The target is a muscle fatty acid-binding protein from Sciaridae, with the sequence MPEVWEGKSYENYESHNFNEYMIELGVGFFTRQIGNALTPTVSLEKNGNIYKLTTSSTFKTQVLEFELGKEFDETTLDDRQVKSICTMEGNTLIQQQGGAKPGTITREFSATEMIATMKVGNVTCIRKYKAV

The starting design, a 93-residue minibinder, reads QSLADVLIEAFDILLKFDKVAAKQNSGNGKDIVEVVIQLIQLILEIQKSSKLSSEEKERTFRKIVKLLEVELEIMEDDDDDDRRRRRRRRRRQ

A model of the two together, with the target as the first chain:
């Protein structure tokens, strides 16, 4: 039985507080100009117990491979090296990022949309993606 | 793929601009900041264009990357000069 997100790509079409989220992470002015203008595409794949989360944009593609509940090394899109853990609740992938600026990215997948809620410090960012 | 590689290079250079800008205390780089913003906007507009092939985009982006590298070197030289002047002032005080 395929998961609701299998075989789909989700393209960003709306963002709220993303500039503020990037400021809280310490992302510099020039990089934020790029980040605010990009509309990345996200896909999630599963092969056995290994998940593969791909985020593709004009400038960069990030691929995270992980098992649920198991810590893995992540180089974030803003070039931080952190330890991360992902869990799944229904169709919601919950990513915990450690390090000096710990945060959470919650991705709620449906057949037509993926909603990312991204939190760091006191900032909450919402990024909405439509299936393409 | 060559287009993706050159865009990654551009992104990495922009990260370096941010690090150099974070260290600067003055507006010595006003002209550079304006040029870099225009180059960023140009990259974004060209990437969205349906008029250019992937090969044409790659060639154009490589030229923009070279311009960004020159501007970064200029900005880094200005930062080094500021550090040298601050060190001399501290010694004399």
């Amino acid at each position: 039985m395929p998961e609701v997100w299998e075989g789909k790509s989700y393209e960003n079409y709306e963002s709220h507080n993303f500039n503020e989220y990037m400021i809280e992470l310490g992302v510099g002015f020039f990089t934020r100009q790029i980040g605010n203008a990009l509309t990345p595409t996200v896909s999630l794949e599963k092969n056995g117990n290994i998940y593969k989360l791909t985020t593709s944009s004009t400038f960069k593609t990030q691929v995270l491979e992980f098992e649920l509940g198991k810590e893995f090394d992540e180089t974030t899109l803003d070039d931080r090296q952190v330890k991360s853990i992902c869990t799944m609740e229904g169709n919601t992938l919950i990513q915990q990022q450690g390090g000096a600026k710990p945060g959470t990215i919650t991705r709620e997948f449906s057949a037509t949309e993926m909603i990312a809620t991204m939190k760091v410090g006191n900032v909450t960012c919402i990024r909405k993606y439509k299936a393409v | 793929q060559s287009l993706a590689d050159v865009l990654i290079e551009a992104f990495d250079i922009l990260l370096k601009f941010d690090k150099v800008a974070a260290k600067q205390n003055s507006g010595n780089g006003k002209d550079i900041v304006e040029v870099v913003i225009q180059l960023i906007q140009l990259i974004l507009e060209i990437q969205k264009s349906s008029k250019l092939s992937s090969e044409e985009k790659e060639r154009t982006f490589r030229k923009i990357v070279k311009l960004l590298e020159v501007e970064l070197e200029i900005m880094e030289d200005d930062d080094d000069d500021d550090r040298r002047r601050r060190r001399r002032r501290r010694r004399r005080q």

The site is a largely hydrophobic surface formed by a target helix bearing Phe29, Phe30, Thr31 and Ile34, and a loop bearing Thr58 and Phe59. The binder meets it with its first two helices. All structures and binding effects described here are predicted by computation, and none is measured.

How does Leu15Lys/Ala21His/Ile37Leu compare with the starting design? This candidate outperforms it in silico by a wide margin and becomes the working design, the base for further mutations. In helix 1, Lys15 forms a salt bridge with target Asp79, where leucine only grazed Thr31, and His21 lies against the target's Phe29 and Phe30, which alanine hardly reached. In helix 2, residue 37 shifts from target Phe29 to Gln33, and Leu44 loses target Phe59. Charge pairing and fuller aromatic packing plausibly help, but their shares cannot be separated.

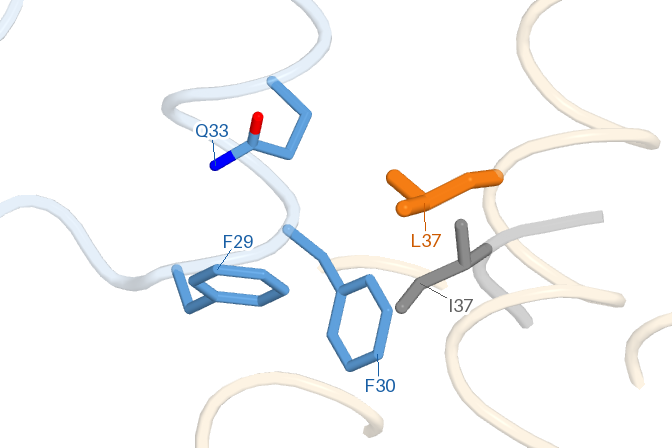
Ile37Leu beside target Phe29, Phe30 and Gln33, with the old side chain gray, the new one orange and target residues blue, as in all close-ups. These views use one predicted model apiece and draw its polar contacts as dashes; the text follows the consensus of the predictions, so the two can differ.

What does Asp18Tyr do in helix 1? It underperforms badly in silico, and no reliable binding pose emerges. Asp18 hydrogen-bonds to the backbone of target Phe29, Phe30 and Thr31, and to the Thr31 side chain. A small carboxylate suits the exposed amides at the start of a helix, an arrangement that bulky tyrosine probably cannot reproduce.

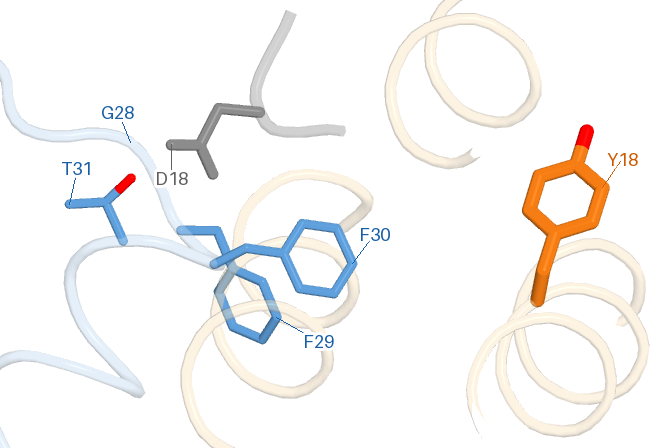
Asp18Tyr laid onto the earlier pose, with target Gly28, Phe29, Phe30 and Thr31.

How does Phe17Leu/Leu37Tyr/Leu44Tyr fare? It falls far below the working design. Residues 17 and 37 keep their target partners, Phe30 and Gln33, while residue 44 moves from target Thr58 to Ala37 and Leu38. Lost aromatic packing or crowding by the tyrosines could be responsible, but the contacts do not settle it.

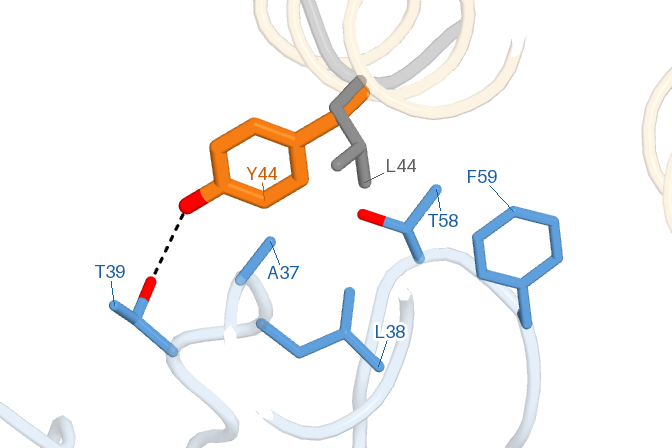
Leu44Tyr with target Ala37, Leu38, Thr39, Thr58 and Phe59.

What follows from Ala10Arg, in helix 1? The candidate underperforms in silico. Arginine rests on target Phe59, which alanine only brushed, and Leu44 gains target Ile34, but Phe11 loses target Thr31. Placing a charge on this hydrophobic patch may cost more than the added packing returns.

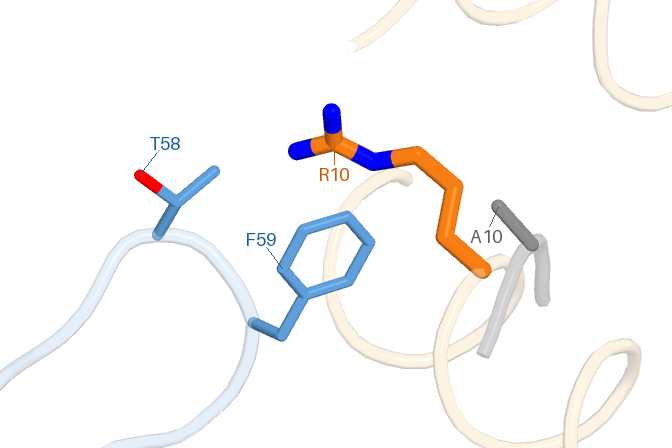
Ala10Arg with target Thr58 and Phe59.

Where does Phe17Leu/Val36Tyr/Leu37Phe land? It ends up far behind, with its placement on the target uncertain. The binder's Phe17 and Val36 both touched target Phe30, and Leu37 touched target Gln33. Shrinking one side chain while enlarging the other two may spoil the fit around Phe30.

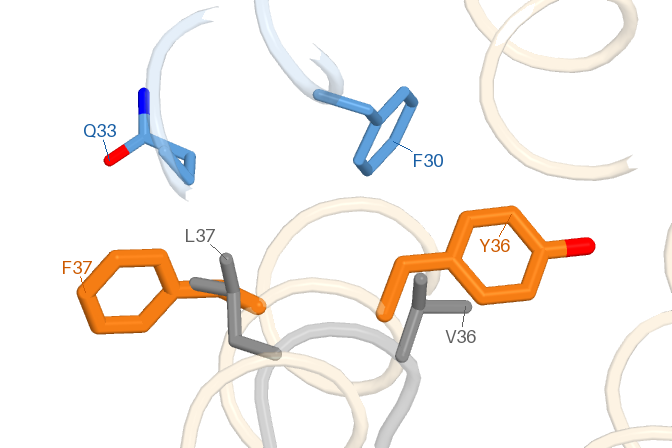
Leu37Phe and Val36Tyr with target Phe30 and Gln33.

What about Phe17Ser/Val33Asn/Leu44Val? It also underperforms heavily in silico and lacks a dependable pose. Phe17 and Val33 covered target Phe30, with Val33 also reaching Phe29, and Leu44 met target Thr58. Polar replacements and a shorter residue 44 probably leave too little hydrophobic cover.

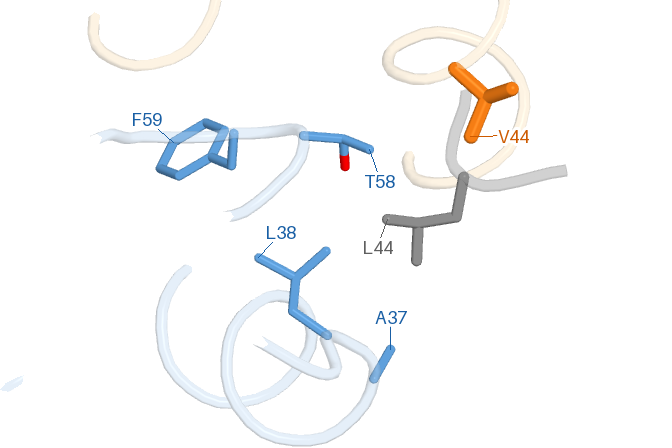
Leu44Val with target Ala37, Leu38, Thr58 and Phe59.

How does Phe17Leu/Asp18Arg/Val33Ile perform? The prediction is much poorer, and the binder cannot be placed with confidence. Arginine is a hydrogen-bond donor, ill suited to the target amides that Asp18 engaged. That is a likely cause, though both accompanying mutations also alter side chains that met target Phe30.

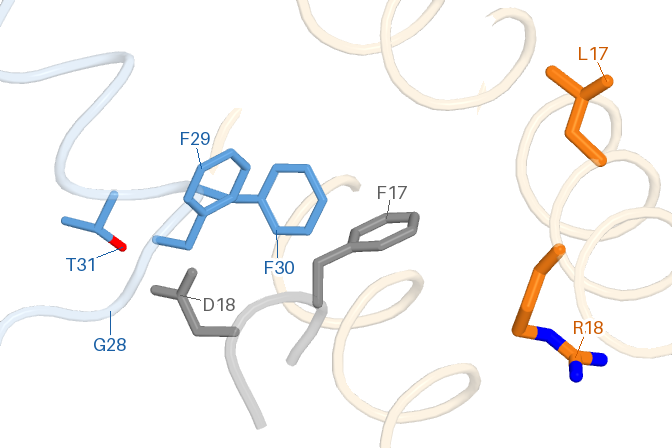
Asp18Arg and Phe17Leu laid onto the earlier pose, with target Gly28, Phe29, Phe30 and Thr31.

What is the effect of Ile8Met/Phe11Leu/Phe17Arg, all in helix 1? A steep decline follows, without a trustworthy pose. Ile8 was marginal to the interface, but Phe11 spanned the target's Thr31, Phe59 and Lys60, and Phe17 lay on target Phe30. Removing both rings plausibly strips packing from both ends of the site.

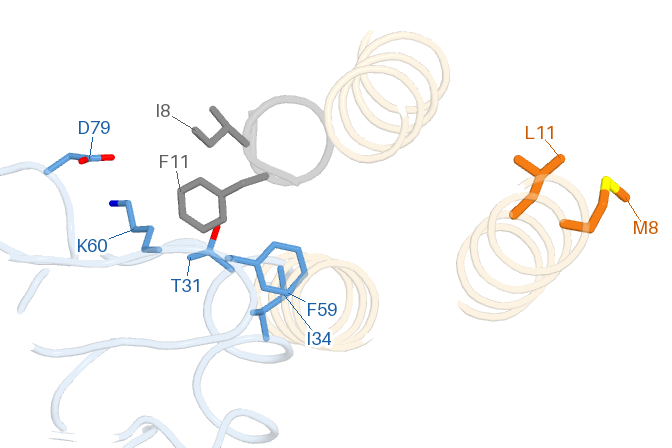
Phe11Leu and Ile8Met laid onto the earlier pose, with target Thr31, Ile34, Phe59, Lys60 and Asp79.

How does the same helix take Leu14Asn/Phe17Tyr/His21Tyr? This candidate greatly underperforms in silico, again with no convincing pose. Asparagine puts a polar group where Leu14 met target Ile34, and the tyrosines add bulk where Phe17 and His21 met target Phe30. Any of the three could be at fault.

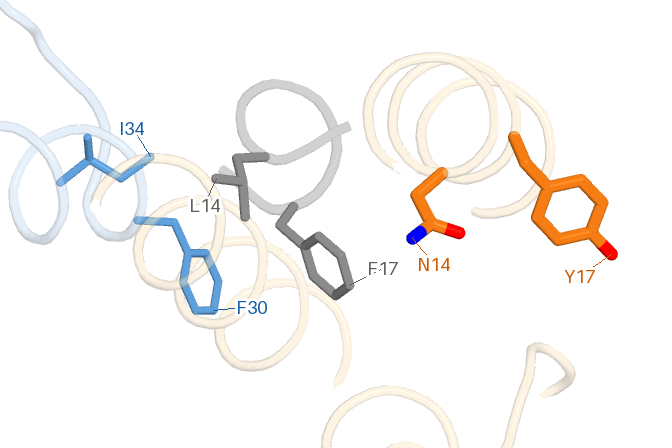
Leu14Asn and Phe17Tyr laid onto the earlier pose, with target Phe30 and Ile34.

What happens with Phe11Leu/Asp18Phe/Leu37Phe? It trails by a long way, and its binding mode is unresolved. Phenylalanine cannot make Asp18's hydrogen bonds, which fits the other replacements there. Altered packing by residue 11 at target Phe59 and residue 37 at target Gln33 may contribute too.

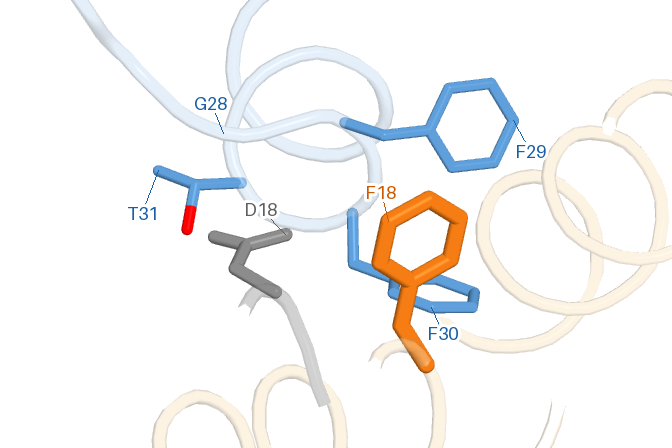
Asp18Phe laid onto the earlier pose, with target Gly28, Phe29, Phe30 and Thr31.

How does Ala10Phe/Val36Thr/Lys48Asn compare? It outperforms the working design in silico and takes its place. Phe10 settles against target Ile34, and valine-sized Thr36 stays on target Phe30. In helix 2, Asn48 hydrogen-bonds to target Thr58, where lysine had no lasting contact.

The neighbors adjust as well: Phe11 and Leu44 gain target Ile34 as Leu14 loses it, and Leu37 gains target Phe29, while Leu7 leaves target Thr58 and Phe11 leaves target Thr31. An uncharged ring at position 10 may suit this patch better than arginine, though the gain belongs to the whole set.

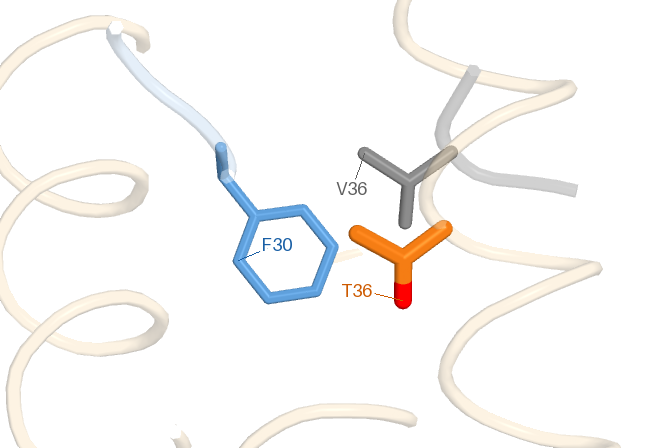
Val36Thr with target Phe30.

What does Asp5Glu/Lys23Asp/Gln47Leu bring? It brings a large drop. Binder positions 5, in helix 1, and 23, in a loop, have no persistent target contact before or after. In helix 2, Gln47 hydrogen-bonded to the backbone of target Thr58 and lay against Thr58 and Phe59, whereas leucine keeps only the Thr58 packing. The lost bond is a reasonable suspect.

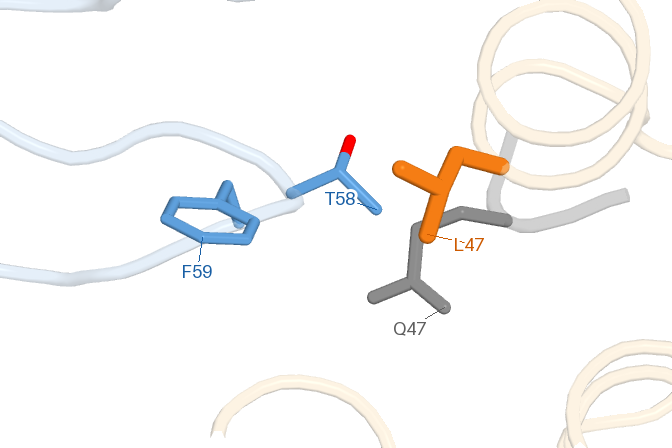
Gln47Leu with target Thr58 and Phe59.

And how does Gln47Leu/Asn48Leu/Arg91His do? In silico, it underperforms severely. Leu47 still touches the target's Thr58 and Phe59, Leu48 merely skims Thr58, and binder residue 91 in helix 3 remains off the interface. Neither leucine side chain can hydrogen-bond, suggesting that packing alone is insufficient on this loop.

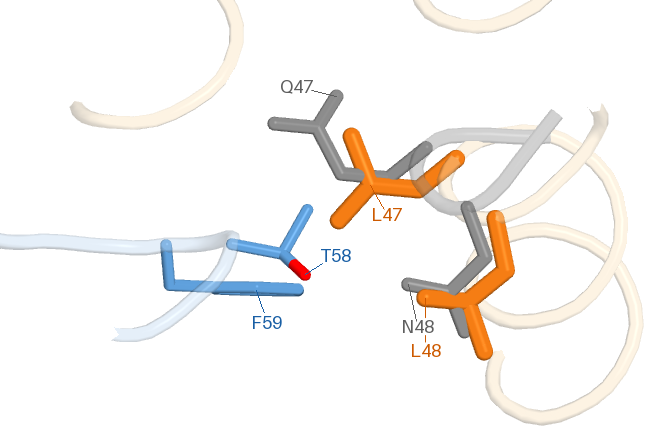
Gln47Leu and Asn48Leu with target Thr58 and Phe59.

What comes of Asp82Phe, in helix 3? The candidate is roughly level with the working design and is not kept. Neither side chain engages the target consistently, which probably explains why so drastic a chemical change matters so little.

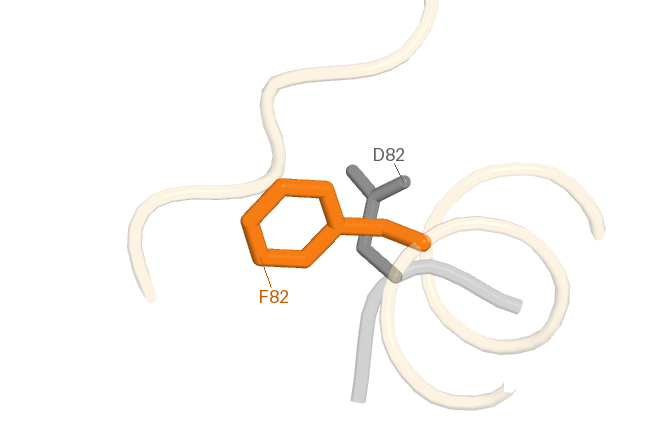
Asp82Phe, with no target residue close enough to be drawn.

What does Asn28Met do in the loop between helices 1 and 2? It outperforms the working design in silico and is carried forward. Asparagine had no regular partner, whereas methionine reaches target Phe30. Its flexible, nonpolar side chain presumably extends the cover over that ring, and here the gain traces to a single mutation.

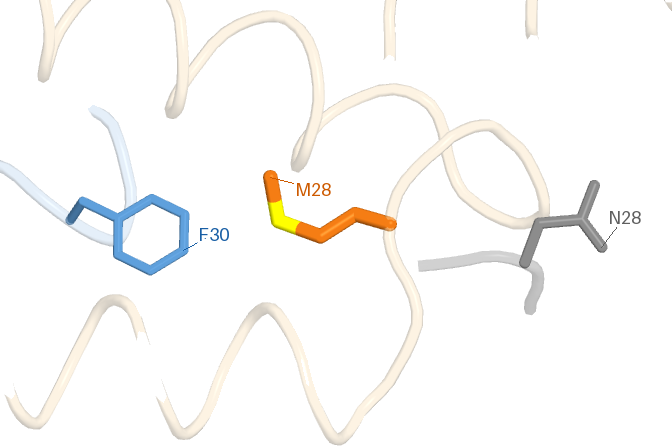
Asn28Met with target Phe30, the old binder laid onto the new pose.

How does Leu7Ile fare in helix 1? The result is essentially unchanged, so leucine stays. Both isomers sit against target Phe59, which appears to accept either shape.

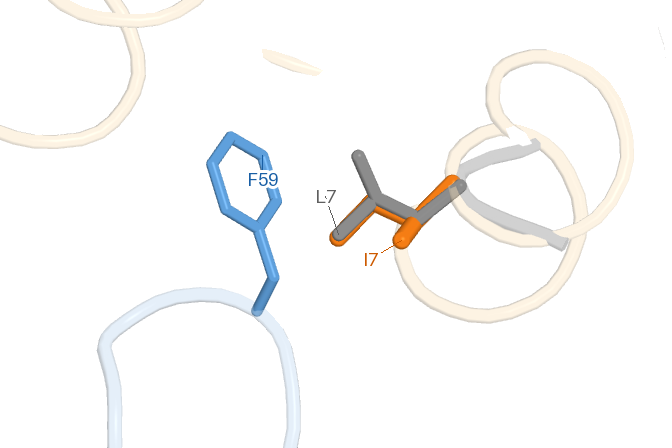
Leu7Ile with target Phe59.

What is the outcome of Phe11Asp/Ile46Val/Ser50Asp? It underperforms in silico. Residue 11 gives up the target's Ile34 and Phe59 and brings a negative charge near target Asp79. Gln47 also loses target Phe59, and Asn48 its bond to target Thr58. Since binder positions 46 and 50 stay off the interface, lost packing and repulsion at position 11 are the likeliest causes.

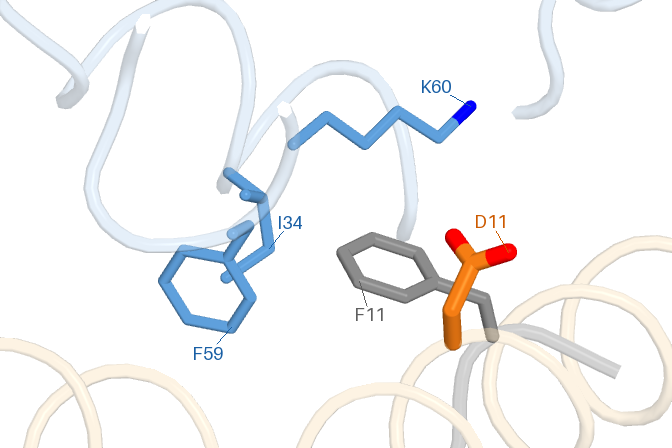
Phe11Asp with target Ile34, Phe59 and Lys60.

What does Gln47Leu do by itself? It falls short of the working design. Leucine retains target Phe59 but loses both the packing and the backbone hydrogen bond at target Thr58. That bond is missing in every Leu47 candidate, supporting a need for a polar tip here, although the drop is smaller than in the earlier combinations.

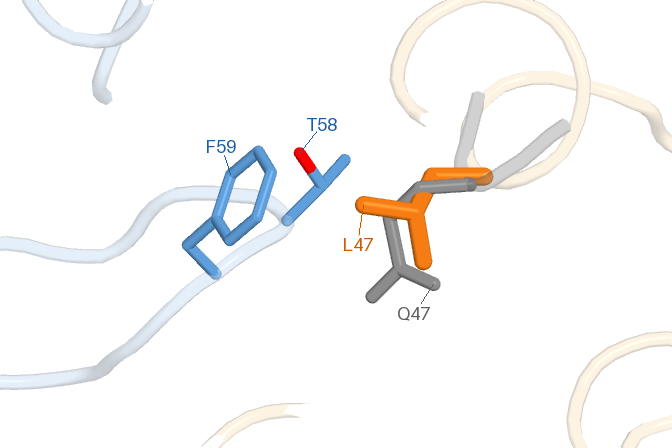
Gln47Leu alone, with target Thr58 and Phe59.

The best design overall carries Ala10Phe/Leu15Lys/Ala21His/Asn28Met/Val36Thr/Ile37Leu/Lys48Asn. It far outperforms the start in silico and has a confidently predicted interface.

Its sequence is QSLADVLIEFFDILKKFDKVHAKQNSGMGKDIVEVTLQLIQLILEIQNSSKLSSEEKERTFRKIVKLLEVELEIMEDDDDDDRRRRRRRRRRQ

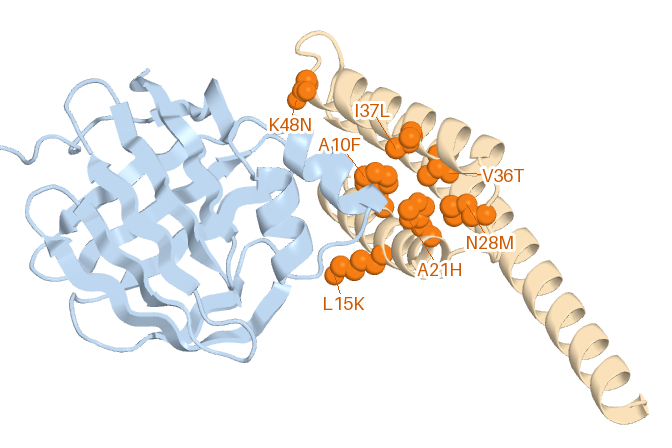
The final complex, with the target pale blue, the binder pale orange and side chains that differ from the start as orange spheres.

The predictions favor a binder that covers the target's exposed hydrophobic side chains and supplies polar partners at the edges. Target Phe30 is surrounded by the binder's aromatic Phe17 and His21, flexible Met28, compact Val33 and Thr36, and aliphatic Leu37 and Ile40. Target Ile34 and Phe59 take nonpolar residues: rings at binder positions 10 and 11, leucine or isoleucine at 7, and Ile43 and Leu44. On the polar side, the models favor Asp18 at the start of the target helix, Gln47 and Asn48 bonding to target Thr58, and Lys15 opposite target Asp79, though Lys15 and Asn48 arrived only in combinations.

They argue against replacing Asp18 with a bulky residue, or putting arginine at position 10, an acid at 11 or leucine at 47. Every candidate that replaces Phe17 or puts a ring at 37 also does far worse, though always alongside other mutations, so both are best treated with caution.